Scientist: The target is phospholipase A2 from Bombus pensylvanicus: IIYPGTLWCGNGNIANGTNELGLWKETDACCRTHDMCPDIIEAHGSKHGLTNPADYTRLNCECDEEFRHCLHNSGDAVSAAFVGRTYFTILGTQCFRLDYPIVKCKVKSTILRECKEYEFDTNAPQKYQWFDVLSY

The starting antibody Fv, numbered sequentially along each chain, is: VH: QVQLVQSGAEVKKPGASVKVSCKASGYFSDIDEINWMRQAPGQGLEWMGWIIVDNGIKKYADKFQGRVTFTLDTSISTAYMELSRLRSDDTAVYYCARRDFITAGFDYWGQGTLVTVSS VL: DVVMTQSPLSLPVTLGQPASISCRSSQSLVLFKGLQLLHWYLQKPGQSPQLLIYKVSNRYSGVPDRFSGSGSGTDFTLKISRVEAEDVGVYYCMQSTFLPFTFGQGTKLEIK

Structure prediction before any mutation:
Amino acid sequence: IIYPGTLWCGNGNIANGTNELGLWKETDACCRTHDMCPDIIEAHGSKHGLTNPADYTRLNCECDEEFRHCLHNSGDAVSAAFVGRTYFTILGTQCFRLDYPIVKCKVKSTILRECKEYEFDTNAPQKYQWFDVLSY
Amino acid sequence: QVQLVQSGAEVKKPGASVKVSCKASGYFSDIDEINWMRQAPGQGLEWMGWIIVDNGIKKYADKFQGRVTFTLDTSISTAYMELSRLRSDDTAVYYCARRDFITAGFDYWGQGTLVTVSS
Amino acid sequence: DVVMTQSPLSLPVTLGQPASISCRSSQSLVLFKGLQLLHWYLQKPGQSPQLLIYKVSNRYSGVPDRFSGSGSGTDFTLKISRVEAEDVGVYYCMQSTFLPFTFGQGTKLEIK
């Protein structure tokens, strides 16, 4: 199922090729880039020493960060806000990346309690681990 | 515990406009949406649209596009819905509701505002 | 627009007996392979609607455990294991997966 006016936003895609975009072109292009993320862990899958417990795919943090930025800059403001709020705020996913080990969360958001700022052990080797995504 | 308090009942003539207020007992959160619904006598609920508190982005249901305006005054925690060119079939109870991000549903509703449109 | 269809529209029930209300959407409400924003509301006589069940099966704060929700995709059910007098009113399903948000027609529950 795809958000009306898009080909790439939602549960899969219905595009006939990677160059095809729907009526909400800027928001749909953001979703297309996000769908093409090269580093993912499918629902209940394992990669990088991590297991994804969710019923949906989780992505490398770079892909989610790019998606967030893309939506905030979209000229299709209503569709971008709805898509962004659904993905980042309501779904509340986590992303993964290689970084120094997390010691603790330094700053949490007031309402949803996602971690906004982490403390790292910069004396240890880097590893893949889960990070909260910020609400939209 | 958030309360949404709406303005009082209104009687209007066809062609007039009505503006319904919806005041929150606390401050609106930046991530809140304020949604508007109406319910004609003996009928079901109908979604009219929403406004995002953080940035004022709004979506009107197609049926009301061109006749309805949502506004916010965040300094007094109040949302407004204005409906113009009223017809007799606009007679209804109008509700505001908060869309909660944990539930993604309408967790707090105003008490409703009866708008009667009669000649 | 996603059409939400409730059945039955009128539901007379004997006190203490179970009740079941069906809600069907015109298209699947599944998003991101797991998120389904299907909610149930009760509007008691003379009152504003109140949230009962969110995201298919989660009871809202203060809702008795005799209320339960289930379903997936296009077919959803609200069940009341033992109807009490305070359960009288009109029950609505509502989806917030897609814009515009849409409600079912309502099911009026009455004690017979």
């Amino acid at each position: 199922i795809i958000y009306p006016g898009t080909l790439w936003c939602g549960n899969g895609n219905i595009a006939n090729g990677t160059n095809e975009l729907g009526l909400w072109k800027e928001t749909d292009a953001c979703c297309r880039t996000h769908d093409m993320c090269p580093d993912i862990i499918e629902a209940h899958g394992s990669k990088h020493g991590l297991t994804n417990p969710a019923d949906y795919t989780r992505l490398n943090c770079e892909c989610d960060e790019e998606f967030r930025h893309c939506l905030h800059n979209s000229g299709d403001a209503v569709s971008a806000a709805f898509v962004g709020r659904t993905y980042f705020t309501i779904l509340g996913t986590q992303c993964f990346r290689l970084d120094y080990p997390i010691v603790k969360c330094k700053v949490k958001s007031t309402i949803l309690r996602e971690c906004k700022e982490y403390e790292f052990d910069t004396n240890a080797p880097q590893k893949y681990q889960w990070f909260d995504v910020l609400s939209y | 515990q958030v309360q949404l308090v709406q303005s009082g009942a209104e009687v209007k003539k066809p062609g007039a406009s009505v503006k319904v207020s919806c005041k929150a007992s606390g401050y609106f959160s930046d991530i809140d949406e304020i949604n508007w619904m109406r319910q004609a006598p003996g009928q079901g609920l109908e979604w009219m649209g929403w406004i995002i508190v953080d940035n004022g982005i709004k979506k009107y249901a197609d049926k009301f596009q061109g006749r309805v305006t949502f506004t916010l005054d965040t300094s007094i925690s109040t949302a407004y819905m204005e409906l113009s060119r009223l017809r007799s079939d606009d007679t209804a109870v109008y509700y505001c509701a908060r869309r909660d991000f944990i539930t993604a549903g309408f967790d707090y509703w105003g008490q409703g505002t009866l708008v009667t449109v009669s000649s | 627009d996603v059409v939400m269809t409730q059945s039955p529209l009128s539901l007379p029930v004997t006190l203490g007996q179970p009740a079941s209300i069906s809600c069907r959407s015109s298209q699947s409400l599944v998003l991101f392979k797991g998120l389904q924003l299907l909610h149930w509301y009760l509007q008691k006589p003379g009152q504003s609607p109140q949230l009962l069940i969110y995201k298919v099966s989660n009871r809202y704060s203060g809702v008795p455990d005799r209320f339960s929700g289930s379903g997936s995709g296009t077919d959803f059910t609200l069940k009341i294991s033992r109807v009490e007098a305070e359960d009288v009113g009109v029950y609505y399903c509502m989806q917030s997966t897609f814009l515009p948000f849409t409600f079912g027609q309502g099911t009026k529950l009455e004690i017979k």

All structures and changes in binding here are computed, not measured.

What happens with heavy-chain Ile31Leu and Ile102Thr? Ile31's backbone hydrogen-bonds to target Arg85, while Ile102 has no stable contact.

Colleague: Predicted affinity hardly moves, so the starting design stays. Leu31 keeps that bond, which needs no particular side chain, and adds packing against target Ile111 and Leu112. Thr102 remains unengaged.

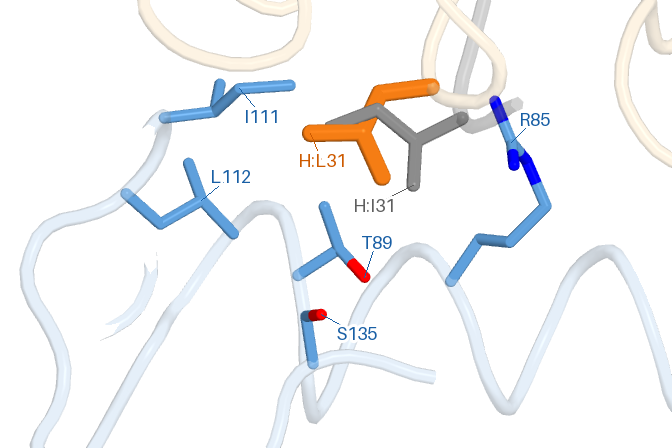
Heavy-chain Ile31Leu, old side chain gray and new orange, with target Arg85, Ile111 and Leu112 in blue. The close-ups each come from a single predicted structure, whose polar contacts are dashed; the text follows the consensus of the predictions, so the two can differ.

Scientist: And heavy-chain Phe101Pro with light-chain Thr97Ser? Phe101 rests on target Thr89, and Thr97 grazes target Tyr3 and Phe82.

Colleague: Predicted affinity rises, making this the best design so far. Pro101 meets target Thr89 and Leu112, while Ser97 brushes only Phe82. Proline may steady the loop, though either replacement could be responsible.

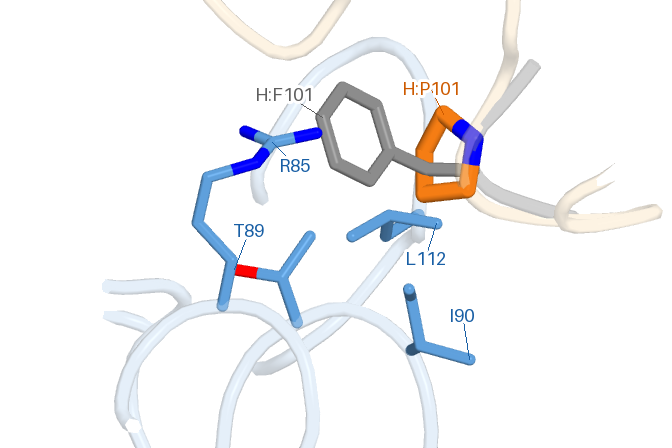
Heavy-chain Phe101Pro beside target Thr89 and Leu112.

Scientist: Building on that, what about heavy-chain Ile52Glu and light-chain Ser28Leu? Ile52 lies against target Arg85, and Ser28 skims target Ile1.

Colleague: The variant is predicted to bind worse. Leu28 packs against Ile1, but the antibody shifts and Glu52 scarcely reaches target Ala81 and Arg85. Glutamate may sacrifice nonpolar packing without earning a salt bridge.

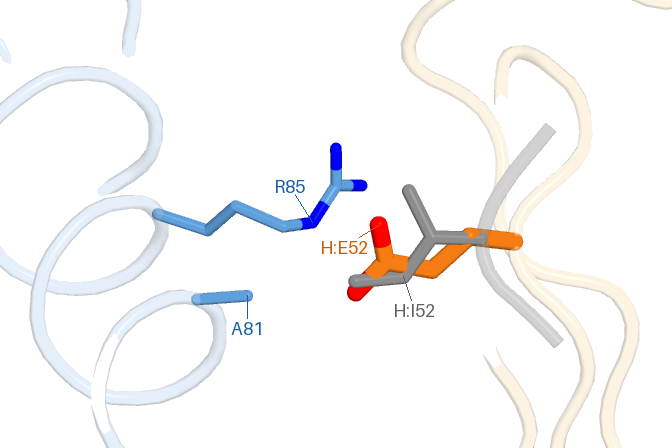
Heavy-chain Ile52Glu with target Ala81 and Arg85.

Scientist: How about heavy-chain Trp50Leu and light-chain Gln27Ile? Trp50 sits against target Phe82, and Gln27 brushes target Ile1.

Colleague: That ranks slightly lower. Ile27 stays marginal, and Leu50 loses Phe82, probably because it lacks the reach of tryptophan's broad ring.

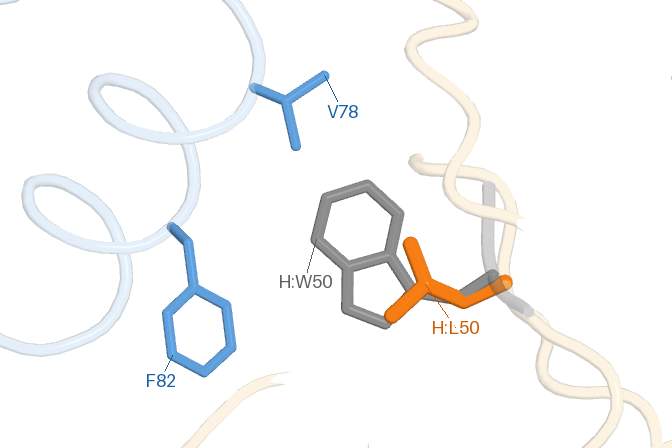
Heavy-chain Trp50Leu with target Val78 and Phe82.

Scientist: Take heavy-chain Ile31Lys and Arg99Gln with light-chain Leu31Val and Phe98His. On the target, Ile31 contacts Arg85, Ile111 and Leu112, Arg99 grazes Phe82 and Ile90, Leu31 skims Ile1 and Thr86, and Phe98 covers Ile1, Tyr3 and Pro4.

Colleague: Together they are expected to enhance affinity slightly, and all four carry forward. Lys31 keeps the backbone bond and hydrogen-bonds to target Ser135, while Val31 packs against target Trp8. Gln99 has no lasting contact, and His98 lightly touches target Asn11 and Phe82. The new contacts may outweigh the lost packing, but no single replacement can be credited.

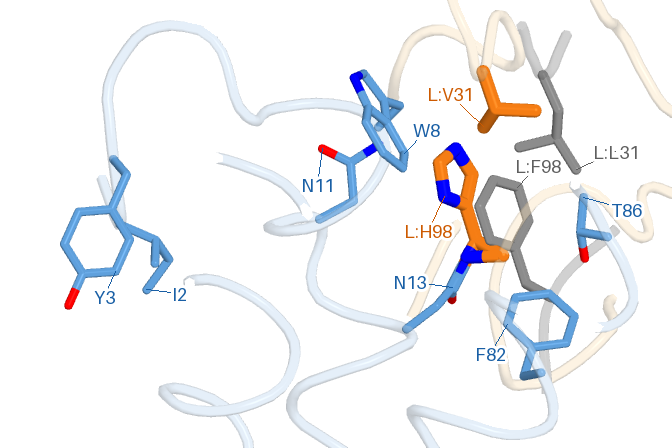
Light-chain Phe98His and Leu31Val with target Tyr3, Trp8, Asn11 and Phe82.

Scientist: What of heavy-chain Lys31Ile and Pro101Phe with light-chain Lys33Asn and Pro100Asn? Lys31 bonds to target Arg85 and Ser135, and Pro101 meets target Leu112. Lys33 skims target Asp55, Tyr56 and Thr57, while Pro100 is unengaged.

Colleague: The ranking is about level, so none is kept. Ile31 loses both bonds, Phe101 covers target Thr89, Ile111 and Leu112, and Asn100 stays unengaged. Asn33 meets target Tyr56 and bonds through its backbone to target Asn11. Gains and losses may cancel.

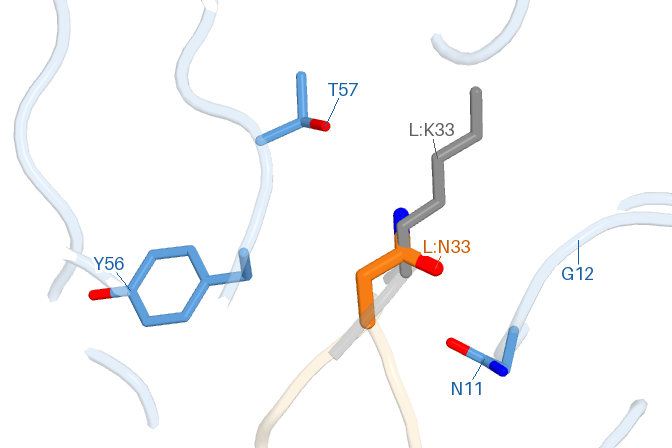
Light-chain Lys33Asn near target Asn11, Tyr56 and Thr57.

Scientist: And heavy-chain Asp30Pro with Ile102Val? Neither original residue holds a target contact.

Colleague: Predicted binding is much the same, and the pair is set aside. Pro30 rests on target Ile111, Val102 grazes target Leu112, and heavy-chain Gln99 hydrogen-bonds to target Arg85. These additions bring no evident benefit.

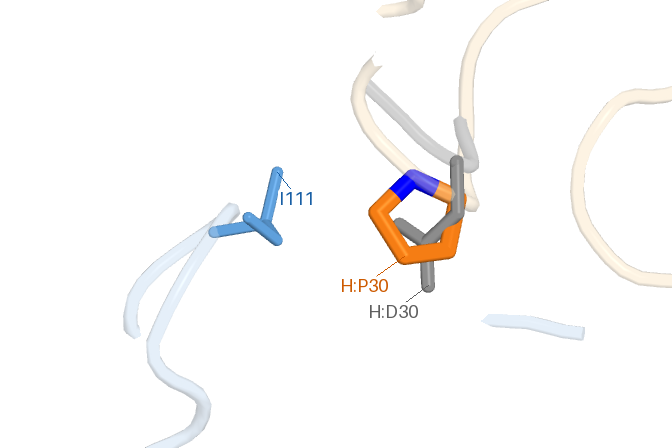
Heavy-chain Asp30Pro beside target Ile111.

Scientist: How do heavy-chain Asp32Gln and light-chain His98Thr fare? Asp32 just reaches target Arg85, as His98 does target Asn11 and Phe82.

Colleague: They leave predicted affinity essentially unchanged and are not retained. Gln32 still grazes Arg85, and Thr98 meets target Ile1. Perhaps neither original side chain contributes much directly.

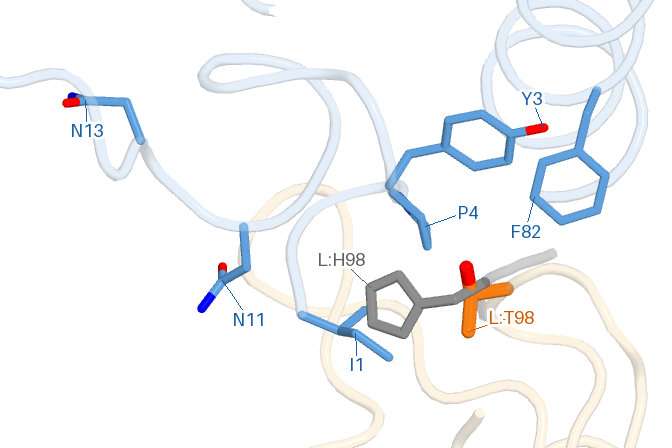
Light-chain His98Thr with target Ile1, Asn11 and Phe82.

Scientist: Consider heavy-chain Pro101Tyr and Phe106Leu. Pro101 lies against target Leu112, while Phe106 has no regular target partner.

Colleague: This variant probably ranks lower. Tyr101 contacts target Ile111 and Leu112, and heavy-chain Lys31 trades target Ser135 for the backbone of target Tyr136. The contacts offer no clear explanation, though Leu106, still unengaged, might support the loop differently.

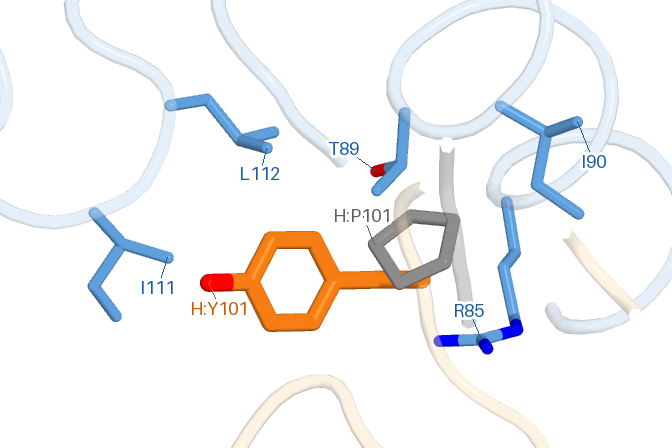
Heavy-chain Pro101Tyr near target Ile111 and Leu112.

Scientist: What if heavy-chain Pro101Gly replaces that same Leu112-facing proline, alongside heavy-chain Asp30Pro at the unengaged aspartate?

Colleague: It ranks about equally, so the best design so far stands. The antibody shifts, Pro30 meets target Ile111, and Gly101 skims target Arg85, Thr89 and Ile90. A rigid ring at 101 seems dispensable here.

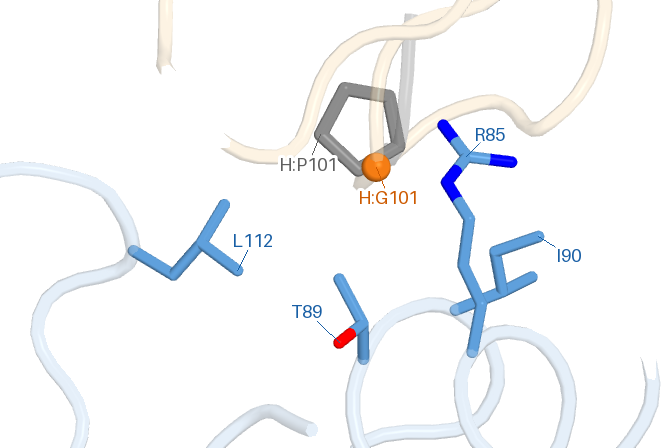
Heavy-chain Pro101Gly with target Arg85, Thr89, Ile90 and Leu112.

Scientist: And light-chain Val31Leu with His98Phe? Val31 sits on target Trp8, and His98 brushes target Asn11 and Phe82.

Colleague: Predicted affinity falls. Phe98 regains target Ile1, Tyr3 and Pro4, but Leu31 only grazes target Asn11 and Thr86. The antibody moves, heavy-chain Lys31 loses target Arg85, and heavy-chain Trp50 leaves Phe82. Packing at the target's N-terminus may come at the expense of its helix contacts.

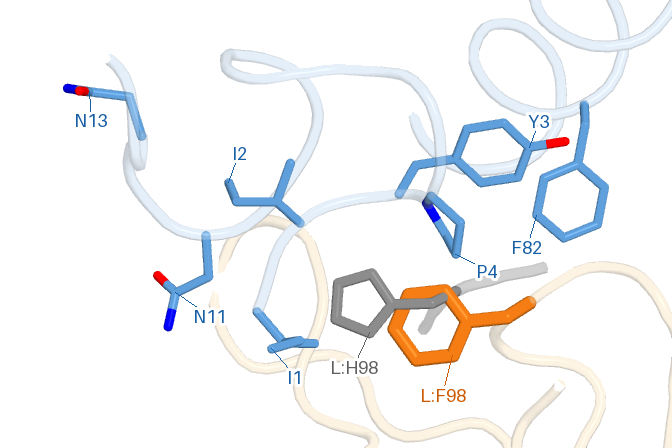
Light-chain His98Phe beside target Ile1, Tyr3 and Pro4.

Scientist: Starting from those same contacts, what about light-chain Val31Ile with His98Phe?

Colleague: This too is expected to reduce affinity. Ile31 meets target Thr86 instead of Trp8, Phe98 covers target Ile1 and Tyr3, and heavy-chain Trp50 again loses target Phe82. Both variants remove valine and restore phenylalanine, so either change could be the cause.

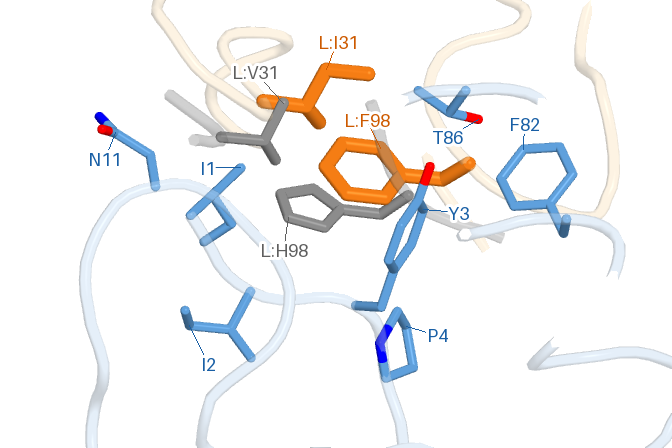
Light-chain His98Phe and Val31Ile with target Ile1, Tyr3 and Thr86.

Scientist: Suppose heavy-chain Lys31Ile, Gln99Arg and Pro101Phe accompany light-chain His98Tyr. On the target, Lys31 bonds to Arg85 and Ser135, Gln99 holds nothing, Pro101 meets Leu112, and His98 skims Asn11 and Phe82.

Colleague: Predicted binding is comparable, and nothing carries forward. Ile31 keeps Arg85 and trades Ser135 for target Ile111 and Leu112. Arg99 makes only glancing contacts, and Phe101 retains Leu112. Tyr98 packs against target Ile1 and Tyr3 and hydrogen-bonds to Ile1's backbone, so its hydroxyl may help accommodate the ring.

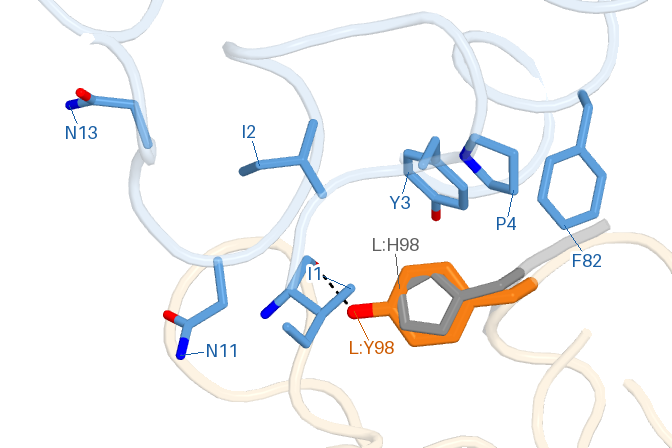
Light-chain His98Tyr near target Ile1 and Tyr3.

Scientist: What comes of heavy-chain Asp30Leu and light-chain Lys33Val? Asp30 is unengaged, and Lys33 grazes target Asp55, Tyr56 and Thr57.

Colleague: The ranking holds steady, so neither is adopted. With the antibody repositioned, Leu30 brushes target Ile111 and Val33 meets target Tyr3. Both positions appear tolerant.

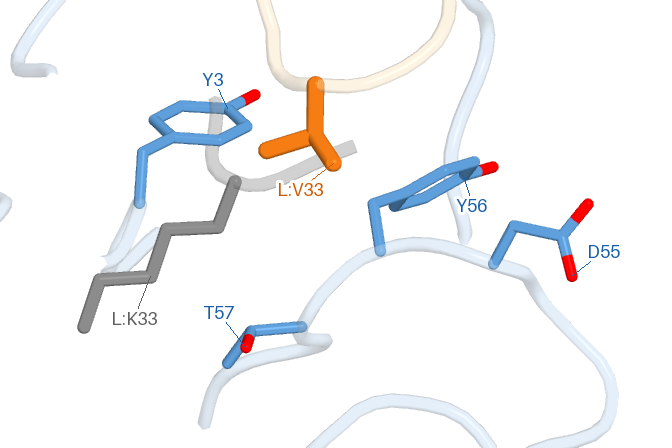
Light-chain Lys33Val with target Tyr3, Asp55, Tyr56 and Thr57.

Scientist: How about heavy-chain Glu33Trp and Trp50Asp with light-chain Val31Leu and Ser97Tyr? Glu33 forms a salt bridge with target Arg85, Val31 meets target Trp8, and Trp50 packs against target Phe82, which Ser97 grazes.

Colleague: The variant is predicted to bind far worse. Its placement is too uncertain to assign contacts. A charged Asp50 near nonpolar Phe82, or crowding by Tyr97, could contribute, but that is conjecture.

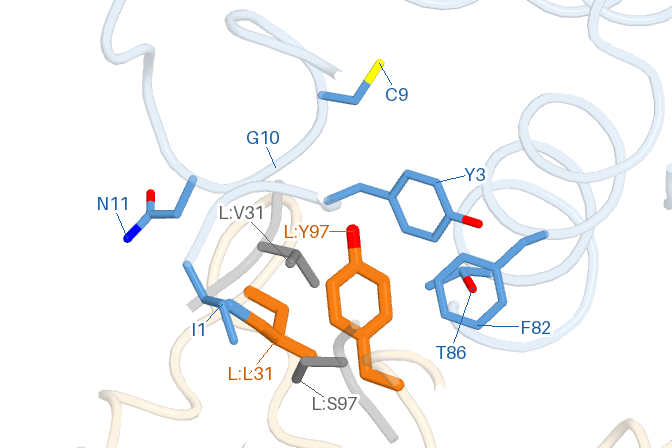
Light-chain Ser97Tyr and Val31Leu with target Tyr3, Phe82 and Thr86.

Scientist: And heavy-chain Glu33Trp with light-chain Val31Tyr, again replacing the partners of target Arg85 and Trp8?

Colleague: Predicted affinity stays about level, leaving the best design so far in place. In a shifted complex, Trp33 lies against target Phe82 and Arg85, and Tyr31 against target Ile1, Gly10 and Thr86. The salt bridge appears replaceable, and bulk at light-chain 31 is not necessarily harmful.

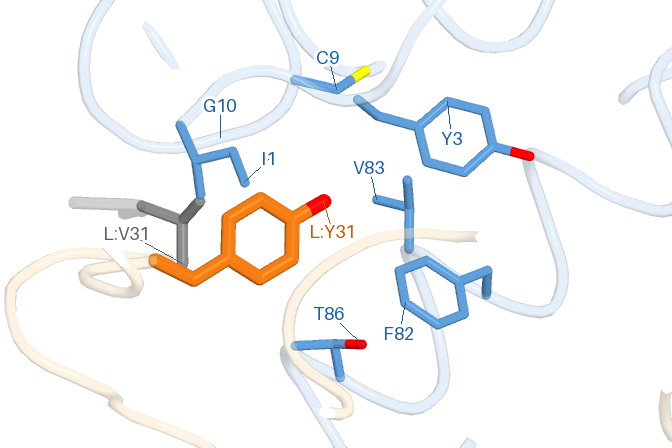
Light-chain Val31Tyr near target Ile1, Gly10 and Thr86.

Scientist: What about heavy-chain Asp30Pro and Glu33Ser? Asp30 lacks a stable partner, while Glu33 packs and pairs with target Arg85.

Colleague: This ranks slightly higher, and both are kept. Pro30 meets target Ile111, Ser33 scarcely touches Arg85, and heavy-chain Gln99 hydrogen-bonds to that arginine. Both the proline and that bond appear earlier without a gain, which hints that serine contributes, though no variant isolates it.

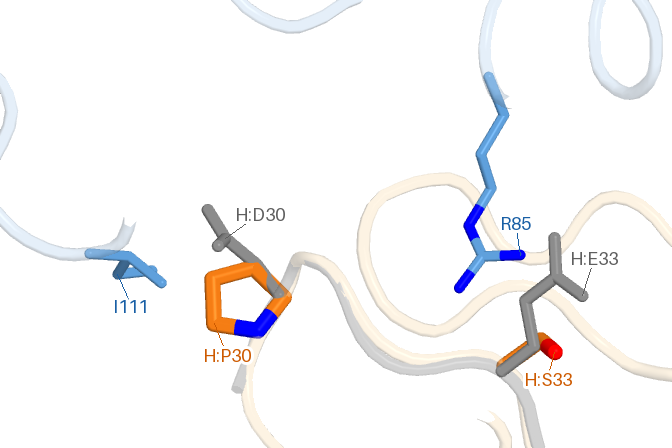
Heavy-chain Glu33Ser and Asp30Pro with target Arg85 and Ile111.

Scientist: Which design is best overall?

Colleague: That last variant, which is predicted to bind far better than the start. It carries heavy-chain Asp30Pro, Ile31Lys, Glu33Ser, Arg99Gln and Phe101Pro, plus light-chain Leu31Val, Thr97Ser and Phe98His.

Its sequence is: VH: QVQLVQSGAEVKKPGASVKVSCKASGYFSPKDSINWMRQAPGQGLEWMGWIIVDNGIKKYADKFQGRVTFTLDTSISTAYMELSRLRSDDTAVYYCARQDPITAGFDYWGQGTLVTVSS VL: DVVMTQSPLSLPVTLGQPASISCRSSQSLVVFKGLQLLHWYLQKPGQSPQLLIYKVSNRYSGVPDRFSGSGSGTDFTLKISRVEAEDVGVYYCMQSSHLPFTFGQGTKLEIK

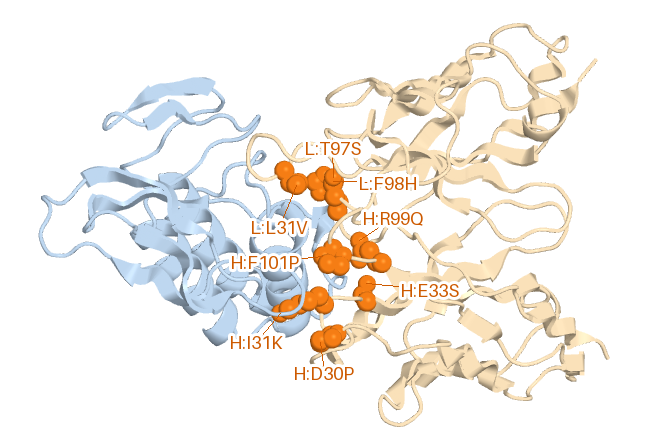
The whole final complex, target pale blue and binder pale orange, with side chains that differ from the start as orange spheres.

Scientist: So what does this target want from a binder?

Colleague: The predictions favor nonpolar coverage of the target helix from Val78 to Leu91. Heavy-chain Trp50 and light-chain Leu99 and Phe101 surround target Phe82, while heavy-chain Ile57 covers target Val78 and Ala81. Heavy-chain Ala104 and light-chain Leu37 meet target Ile90, light-chain Leu35 meets target Leu91, and light-chain Phe32 sits among target Trp8, Phe67, Thr86 and Tyr87.

Target Arg85 accepts hydrogen bonds from heavy-chain Gln99 and the heavy-chain Lys31 backbone, with no salt bridge required. Prolines at heavy-chain 30 and 101 fit against target Ile111 and Leu112, though alternatives are tolerated.

The predictions also favor keeping light-chain Val31 with a polar residue at 98. With the caution that these replacements all come in combinations, they argue against shrinking heavy-chain Trp50, making heavy-chain 50 or 52 acidic, and pairing light-chain Phe98 with leucine or isoleucine at light-chain 31.